# A nanobody against a mycobacterial Clp R domain

The target is a Clp R domain-containing protein from an unclassified Mycobacterium, possibly just one domain of it.

Target sequence: MFERFTETARQSIVGSQREAKSLNQASVGAELLLVSVLDQPDPILGPILESHGINAAAVRGRIWAVCDAGGETPSGHIPFSPEVKKALELSLRESLGLGHTEIGPLHLLLGVLAEGDNAGVQTLRDLNVDVAALTRELKTRAG

Starting nanobody: QVQLVESGGGLVQPGRSLRLSCAASGYNIKFSRKAWYRQAPGKQRELVASINRHGSTNYADSVKGRFTISRDNGKNTVYLQMNSLKPEDTAVYYCNVGRPLYWGQGTQVTVSS

Predicted starting complex, target first:
């Protein structure tokens, strides 16, 4: 799976783990993967996200409501949540379904949206994002 | 539409117990901080108890050891077990999820002889 990831997709994944540790989270949640994807410059994603009112600052403003800092600093590797594990699997399916050979930040986002029942999607809904419309536009512009 | 509906309040004698419930709809509580706040007449709203998505809890000093926050993610419901109630616990109790966004309308708890 990781061998298909672009460098920016790998940095999104690493960034999400770093954020989880800094926020004392027991697992890497989908909202942290989401914000780490948003931190990556991308000429396709950027304009789409802006048109839907999505930016890293807005998502980070909601992270406090979703994550709430944990009590104890984790002493080891922080595992992905079950929702993120599934989103990563779905990211591969989204890439293959589009006829692509790599998994980039766009596919990571599509994986989070396809998983659907996670804190990343909830964060977008709290920001009044039409998730179905976003998903449709992302697939249209990627294809 | 997010709705939070509190129940379980009422009039009770000192030393008794109540259990408050907050049923959420339109929002999945498992992903966020859940909290109970209270507001007594003439006072500001204060945090009573919170539970984060990983199960870690925090309590106001005035209720520690007497109150227990819990949740049932399957029922999308937050609870506050209030034991050894005192007249000072008299207040309207509010459920909060996904701060600052979603609040219930409140349930009255009155502790009086």
């Amino acid at each position: 799976m990781f061998e298909r990831f672009t460098e920016t997709a790998r940095q999104s994944i690493v960034g999400s783990q770093r954020e989880a540790k800094s926020l004392n989270q027991a697992s890497v949640g989908a909202e942290l993967l989401l914000v780490s994807v948003l931190d990556q410059p991308d000429p396709i994603l950027g304009p789409i996200l802006e048109s839907h009112g999505i930016n890293a600052a807005a998502v980070r403003g909601r992270i406090w409501a979703v994550c709430d800092a944990g009590g104890e600093t984790p002493s080891g590797h922080i595992p992905f949540s079950p929702e993120v594990k599934k989103a990563l699997e779905l990211s591969l399916r989204e890439s293959l379904g589009l006829g692509h050979t790599e998994i980039g930040p766009l596919h990571l986002l599509l994986g989070v949206l396809a998983e659907g029942d996670n804190a990343g999607v909830q964060t977008l809904r709290d920001l009044n994002v039409d998730v179905a419309a976003l998903t449709r536009e992302l697939k249209t512009r990627a294809g | 539409q997010v709705q939070l509906v509190e129940s379980g309040g009422g009039l009770v004698q000192p030393g008794r117990s109540l259990r408050l419930s907050c049923a959420a709809s339109g929002y999945n509580i498992k992903f966020s901080r859940k909290a109970w706040y209270r507001q007594a007449p003439g006072k500001q709203r204060e945090l009573v108890a919170s539970i984060n998505r990983h199960g870690s809890t925090n309590y106001a000093d005035s209720v520690k050891g007497r109150f227990t926050i819990s949740r049932d993610n399957g029922k999308n419901t937050v609870y506050l077990q209030m034991n050894s109630l005192k007249p000072e616990d008299t207040a309207v109790y509010y459920c909060n999820v996904g701060r600052p966004l979603y609040w219930g309308q409140g349930t009255q708890v009155t502790v009086s002889s």

The site spans helical target residues, including Glu31, Arg62, Ala65, Val66, Gln122 and Asp126, and loop residues, including Ser27, Asp68 and Asp117. Numbering runs sequentially along each chain, without an antibody scheme.

Every structure and verdict here comes from computation, not from measurement at the bench. Each mutant is made from, and compared with, the best design so far, called the template. All edits are in the binder.

## CDR loops along the target's helices and loops

What does p.Gly98Ser do in CDR3?

Prediction: The mutant is a far poorer predicted binder, with no reliable placement on the target. Gly98 only grazes target Ala65, so lost contacts explain little. The loop may need glycine's small size or backbone freedom.

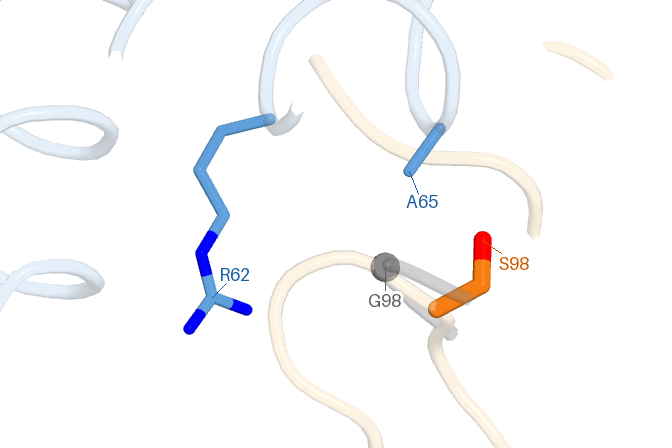
p.Gly98Ser near target Arg62 and Ala65, with the old side chain gray, the new one orange and target residues blue. These views use one predicted model apiece and draw its polar contacts as dashes; only those that persist from model to model count as bonds in the text.

How does p.Tyr27Val fare in CDR1?

Prediction: This edit is predicted to be harmful. Tyr27 rests against target Gln122, which the short, branched valine may not reach, though the mutant's position is too uncertain to tell.

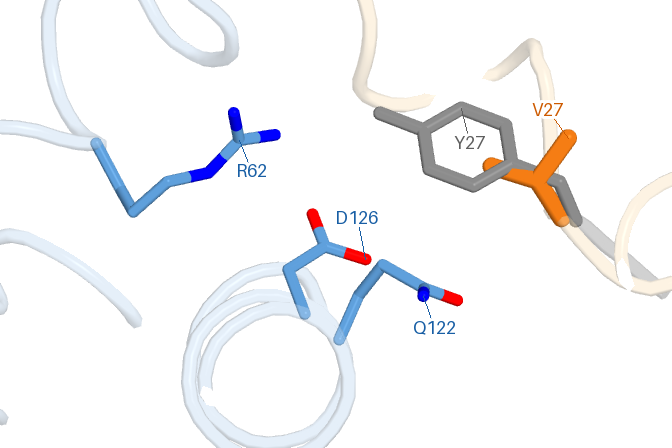
p.Tyr27Val laid onto the template's pose, near target Arg62, Gln122 and Asp126.

What follows from p.Asn28Asp + p.Phe31Leu + p.Asn52Gly?

Prediction: Predicted binding is much poorer, and no dependable pose emerges. In the template's CDR1, Asn28 hydrogen-bonds to target Asp117 and Phe31 covers target Asp117, Asn118 and Ala119; in CDR2, Asn52 lies against target Asp68. With all three changed, no single edit can be blamed.

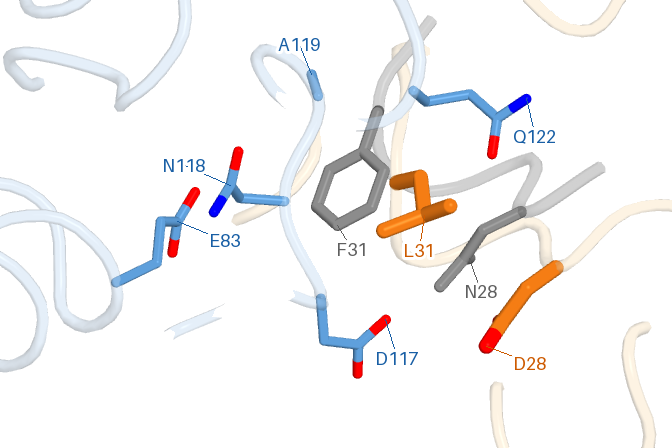
p.Phe31Leu and p.Asn28Asp near target Glu83, Asp117, Asn118, Ala119 and Gln122.

What is the effect of p.Phe31His + p.Arg53His + p.Asn58Asp?

Prediction: This mutant is a better predicted binder and becomes the template. His31 keeps phenylalanine's packing, extends it to target Gln122 and hydrogen-bonds to target Asp117. In CDR2, His53 trades arginine's salt bridge with target Glu31 and hydrogen bond to Gln25 for a hydrogen bond to Glu31 and packing on Glu31 and Cys67. Position 58 has no lasting contact either way.

Elsewhere, binder Tyr27 leaves target Gln122 to hydrogen-bond with Arg62 and Asp126, while binder Asn28 and Lys30 lose their links to target Asp117 and Glu83, respectively. Histidine's ability to both pack and hydrogen-bond plausibly suits these acidic patches, but the edits are not separated.

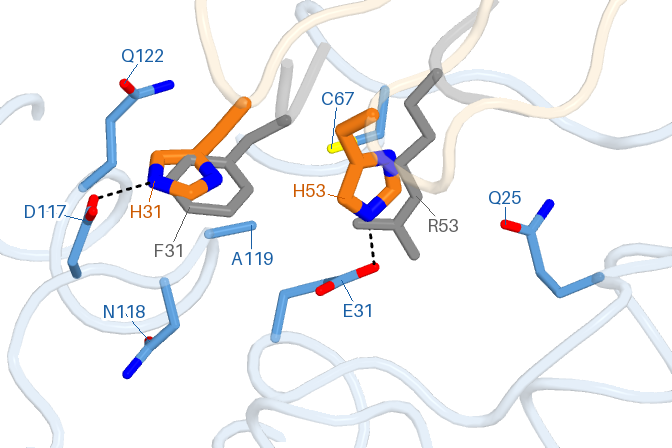
p.Phe31His and p.Arg53His among target Gln25, Glu31, Cys67, Asp117, Asn118 and Ala119.

## The rim and its neighboring contacts

Where does p.Asn28Asp + p.Pro100Asn lead?

Prediction: The pair is predicted to be helpful, and both edits are carried forward. Position 28 only brushes target Gln122, and position 100 in CDR3 holds no contact, before or after. Binder Arg99 gains packing on target Ala65, and binder Tyr102 a hydrogen bond to target Arg62. Removing proline might let CDR3 settle differently, but either edit could be responsible.

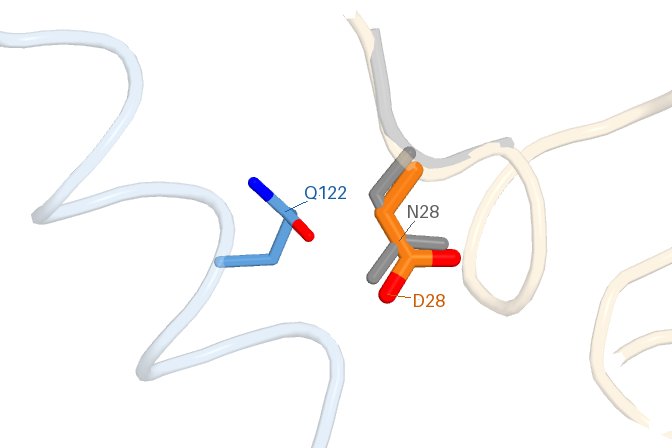
p.Asn28Asp beside target Gln122.

How does the template respond to p.Tyr27Gly + p.Leu101Asp?

Prediction: The result is a far poorer predicted binder that cannot be placed with confidence. Glycine removes the tyrosine side chain that bonds to target Arg62 and Asp126. Aspartate puts a charge where CDR3's Leu101 lightly meets target Arg62, Ala65 and Val66. Either could be costly.

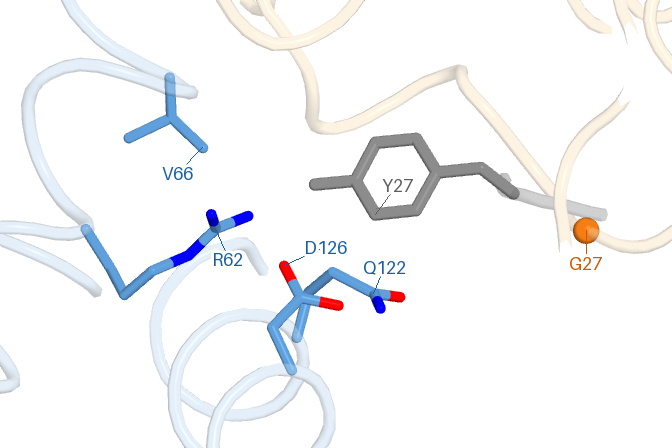
p.Tyr27Gly near target Arg62, Val66, Gln122 and Asp126.

What happens with p.Asp58Asn?

Prediction: Restoring the original asparagine is predicted to be helpful, and it stays in the template. Neither residue touches the target consistently, so contacts do not explain the gain. Shedding a negative charge may suit this acidic site. The result suggests that the earlier triple mutant owed its advantage to one or both histidines.

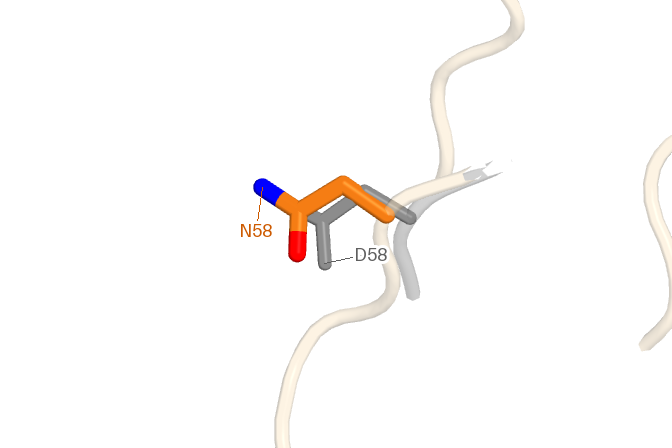
p.Asp58Asn, with no target residue close enough to draw.

What comes of p.Lys30Ser + p.Ser32Ile + p.Gly98Ile?

Prediction: The combination is predicted to be very harmful, leaving the pose unresolved. It removes Lys30's salt bridge with target Asp117 and adds bulk at Ser32 and Gly98, which both skim target Val66. Crowding would fit the p.Gly98Ser result, though the cause is not isolated.

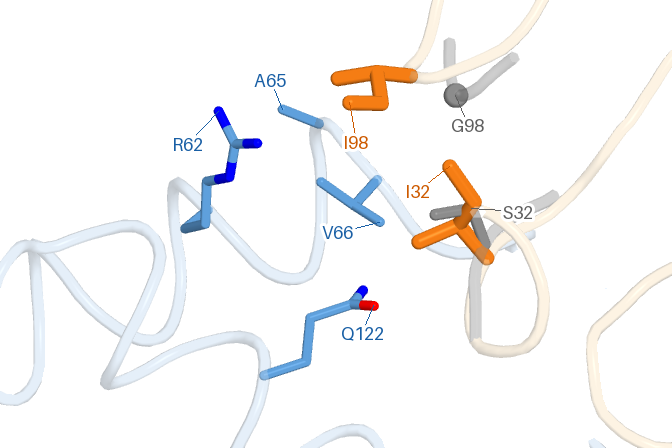
p.Ser32Ile and p.Gly98Ile laid onto the template's pose, near target Arg62, Ala65, Val66 and Gln122.

## The surface from target Trp64 to Asp68

How does p.His53Asp + p.Arg99Tyr turn out?

Prediction: This is a much poorer predicted binder, without a trustworthy pose. Aspartate replaces a hydrogen-bond partner of target Glu31 and may repel it. Tyrosine displaces CDR3's Arg99, which bonds to the backbone of target Trp64 and Cys67 and packs against Trp64 and Ala65. Their separate effects are unknown.

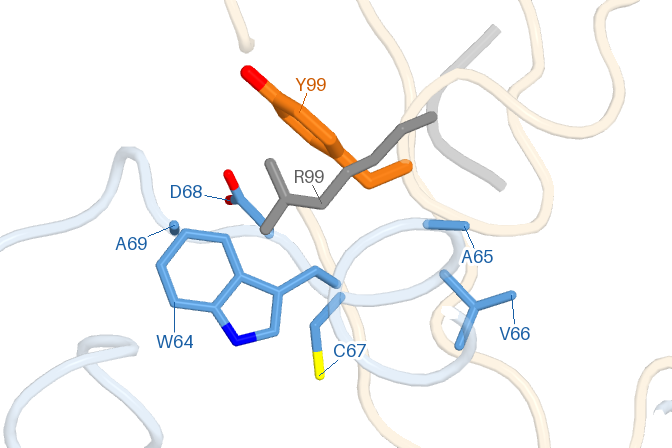
p.Arg99Tyr beside target residues Trp64 through Ala69.

What does p.Arg99Lys change?

Prediction: The mutant is a poorer predicted binder. Lysine keeps most of arginine's contacts and adds packing on target Asp68, but loses the hydrogen bond to target Cys67's backbone. Binder Asn52 also leaves target Asp68, and binder Asp28 comes close to the like-charged target Asp117. Positive charge alone seems insufficient to reproduce arginine's fit.

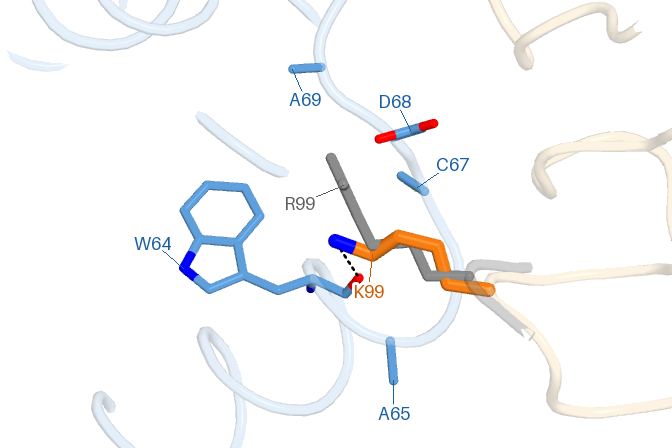
p.Arg99Lys near target Trp64, Ala65, Cys67, Asp68 and Ala69.

And p.Arg99Ser?

Prediction: Serine gives a better predicted binder and enters the template. It gives up arginine's bonds to target Trp64, Ala65 and Cys67, instead making a backbone hydrogen bond to Arg62 and packing on Ala65 and Val66.

Binder Tyr27 regains target Gln122 but loses its bond to Arg62. Binder Arg33 trades a backbone bond with target Val66 for packing on Ala65, and binder Ser50 bonds to target Asp68 as binder Asn52 leaves it. The small side chain may allow the nanobody to seat differently against the helix.

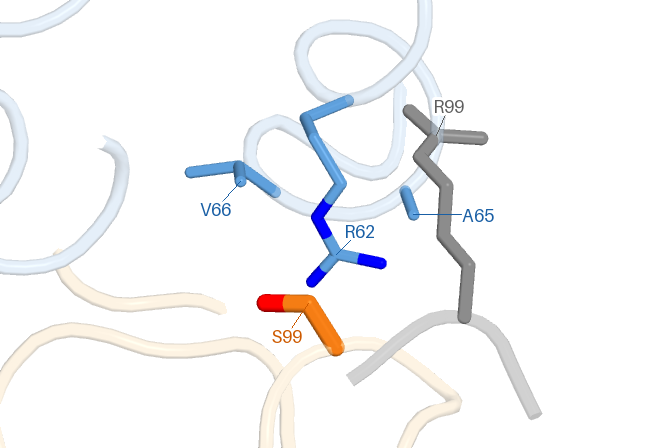
p.Arg99Ser near target Arg62, Ala65 and Val66, with the old binder laid onto the new pose.

What does p.Arg33His do in CDR1?

Prediction: It is predicted to be strongly harmful. Arginine packs on target Ala65 and Asp68 and forms a salt bridge with the latter. Histidine packs on Val66 and Asp68 but offers only a hydrogen bond, and binder His54 loses target Ser27. A shorter, mostly neutral side chain probably cannot replace the ion pair.

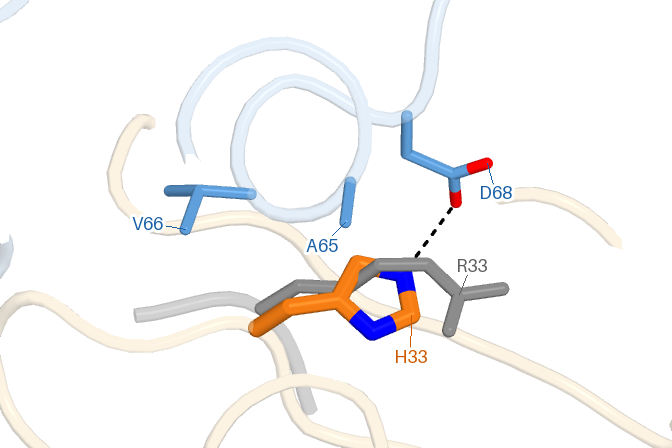
p.Arg33His near target Ala65, Val66 and Asp68.

## The acidic patches across the site

How does p.His31Val + p.Ser50Tyr fare?

Prediction: Predicted binding falls sharply, and the model settles on no convincing pose. Valine's side chain cannot reproduce His31's hydrogen bonds to target Asp117. Tyrosine may be too large where CDR2's Ser50 bonds to target Asp68. The two effects cannot be told apart.

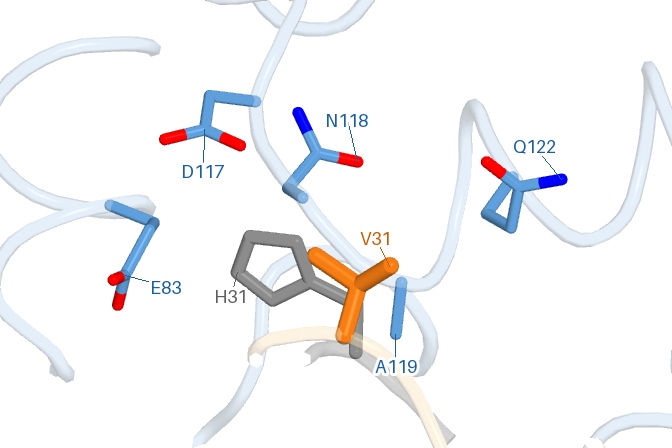
p.His31Val near target Glu83, Asp117, Asn118, Ala119 and Gln122.

What is the outcome of p.His53Asn?

Prediction: The mutant is a far poorer predicted binder. His53 hydrogen-bonds to target Glu31 and packs against Glu31, Val66, Cys67 and Ala119, whereas asparagine only grazes Glu31 and Ala119. Binder His54 again loses target Ser27. Polarity alone seems inadequate without the ring to fill this space.

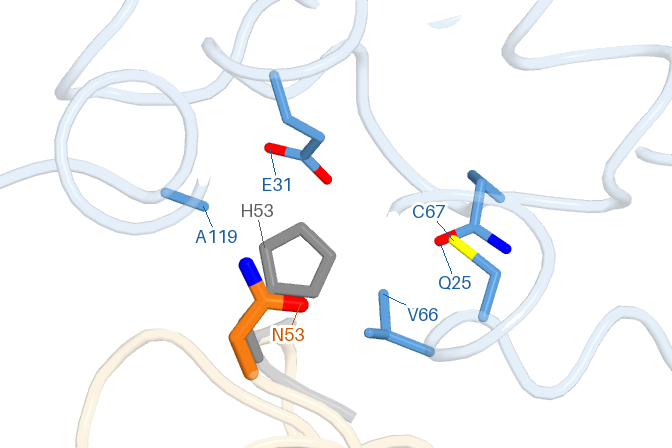
p.His53Asn among target Gln25, Glu31, Val66, Cys67 and Ala119.

What about p.Tyr27His?

Prediction: A large loss of binding is predicted. Tyrosine packs on target Gln122 and Asp126 and hydrogen-bonds to Asp126, while the shorter histidine scarcely meets either. Binder Ser99 also loses its hold on target Arg62 and Val66, suggesting that the effect spreads to CDR3.

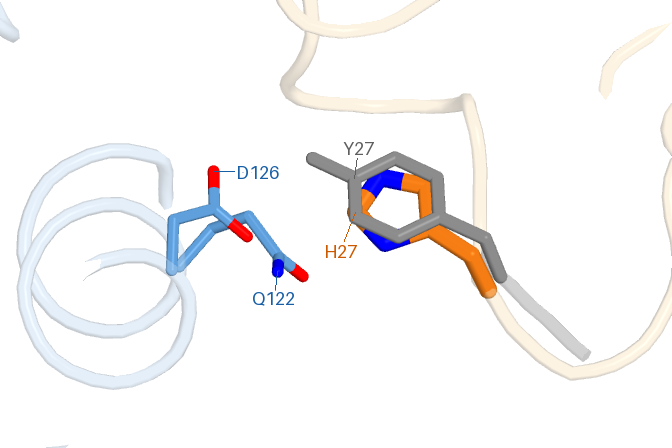
p.Tyr27His beside target Gln122 and Asp126.

How does p.Tyr27Trp compare with the template?

Prediction: It too is a far poorer predicted binder, this time with no credible pose. Tryptophan is bulkier and lacks tyrosine's hydroxyl. Together with valine and histidine, it suggests that the surface at target Gln122 and Asp126 favors tyrosine's particular shape and polar tip.

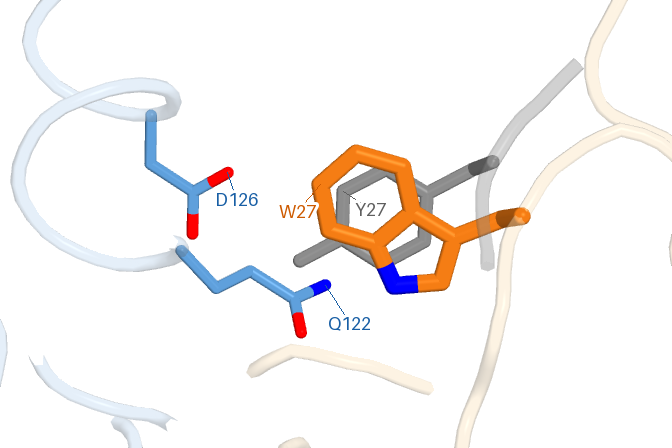
p.Tyr27Trp beside target Gln122 and Asp126.

What results from p.His53Tyr + p.Ser99Leu + p.Leu101Phe?

Prediction: The set is predicted to be very harmful, and its placement is uncertain. All three side chains grow: position 53 by target Glu31, position 99 against target Ala65 and Val66, and position 101 against target Arg62 and Asp126. Crowding is plausible but cannot be assigned to one position.

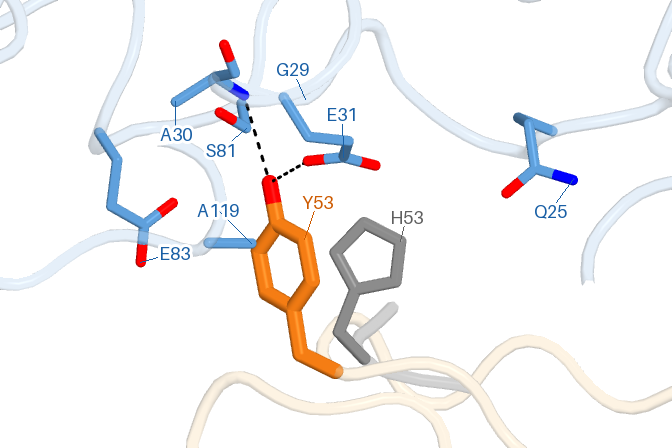
p.His53Tyr near target Gln25, Glu31, Ser81, Glu83 and Ala119.

What does p.His31Ser + p.Arg33Lys + p.Ser99Tyr do?

Prediction: This mutant is a much poorer predicted binder. Ser31 still packs on target Asn118, Ala119 and Gln122 but loses histidine's contacts with Asp117. Lys33 keeps the salt bridge to target Asp68, and Tyr99 keeps serine's contacts while adding packing on target Arg62. Binder Ser50 and His54 lose target Asp68 and Ser27, respectively. The missing Asp117 bonds are a likely contributor, though no edit is isolated.

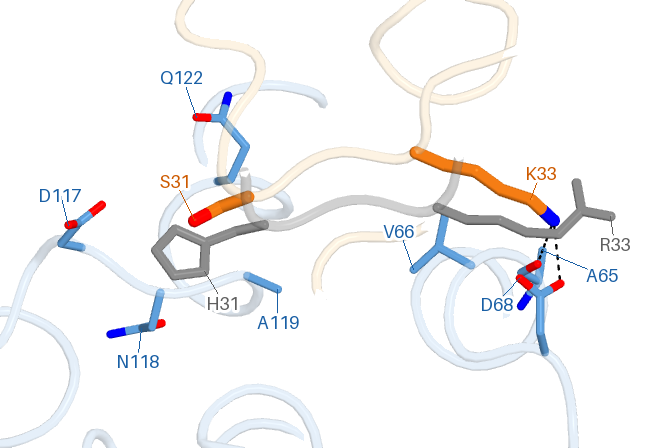
p.His31Ser and p.Arg33Lys near target Ala65, Val66, Asp68, Asp117, Asn118, Ala119 and Gln122.

## The whole interface

The best design carries p.Asn28Asp + p.Phe31His + p.Arg53His + p.Arg99Ser + p.Pro100Asn. It is a far better predicted binder than the starting nanobody, with a confidently modelled interface.

Final sequence: QVQLVESGGGLVQPGRSLRLSCAASGYDIKHSRKAWYRQAPGKQRELVASINHHGSTNYADSVKGRFTISRDNGKNTVYLQMNSLKPEDTAVYYCNVGSNLYWGQGTQVTVSS

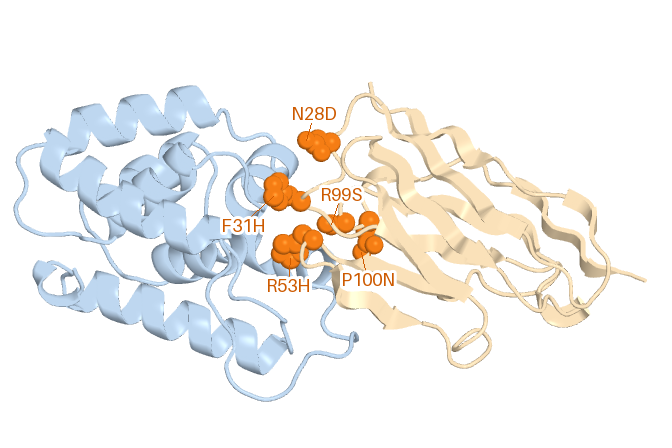
The final complex, with the target pale blue, the binder pale orange and side chains that differ from the start as orange spheres.

The predictions favor a binder that meets this target's acidic residues with well-fitted hydrogen-bond donors and positive charges. Single edits support tyrosine at binder position 27 for target Gln122 and Asp126, arginine at 33 for Asp68, and histidine at 53 for Glu31 and its neighbors. Binder His31 and Lys30 engage target Asp117, and binder Ser50 bonds to Asp68, though these are only changed in combinations. In CDR3, the predictions favor glycine at 98 and serine at 99, close against the helix bearing target Arg62, Ala65 and Val66, with binder Leu101 packed alongside.

They disfavor a side chain at 98, lysine at 99, negative charge at 58, and look-alike replacements at 27, 33 and 53 that give up reach, packing or a polar bond.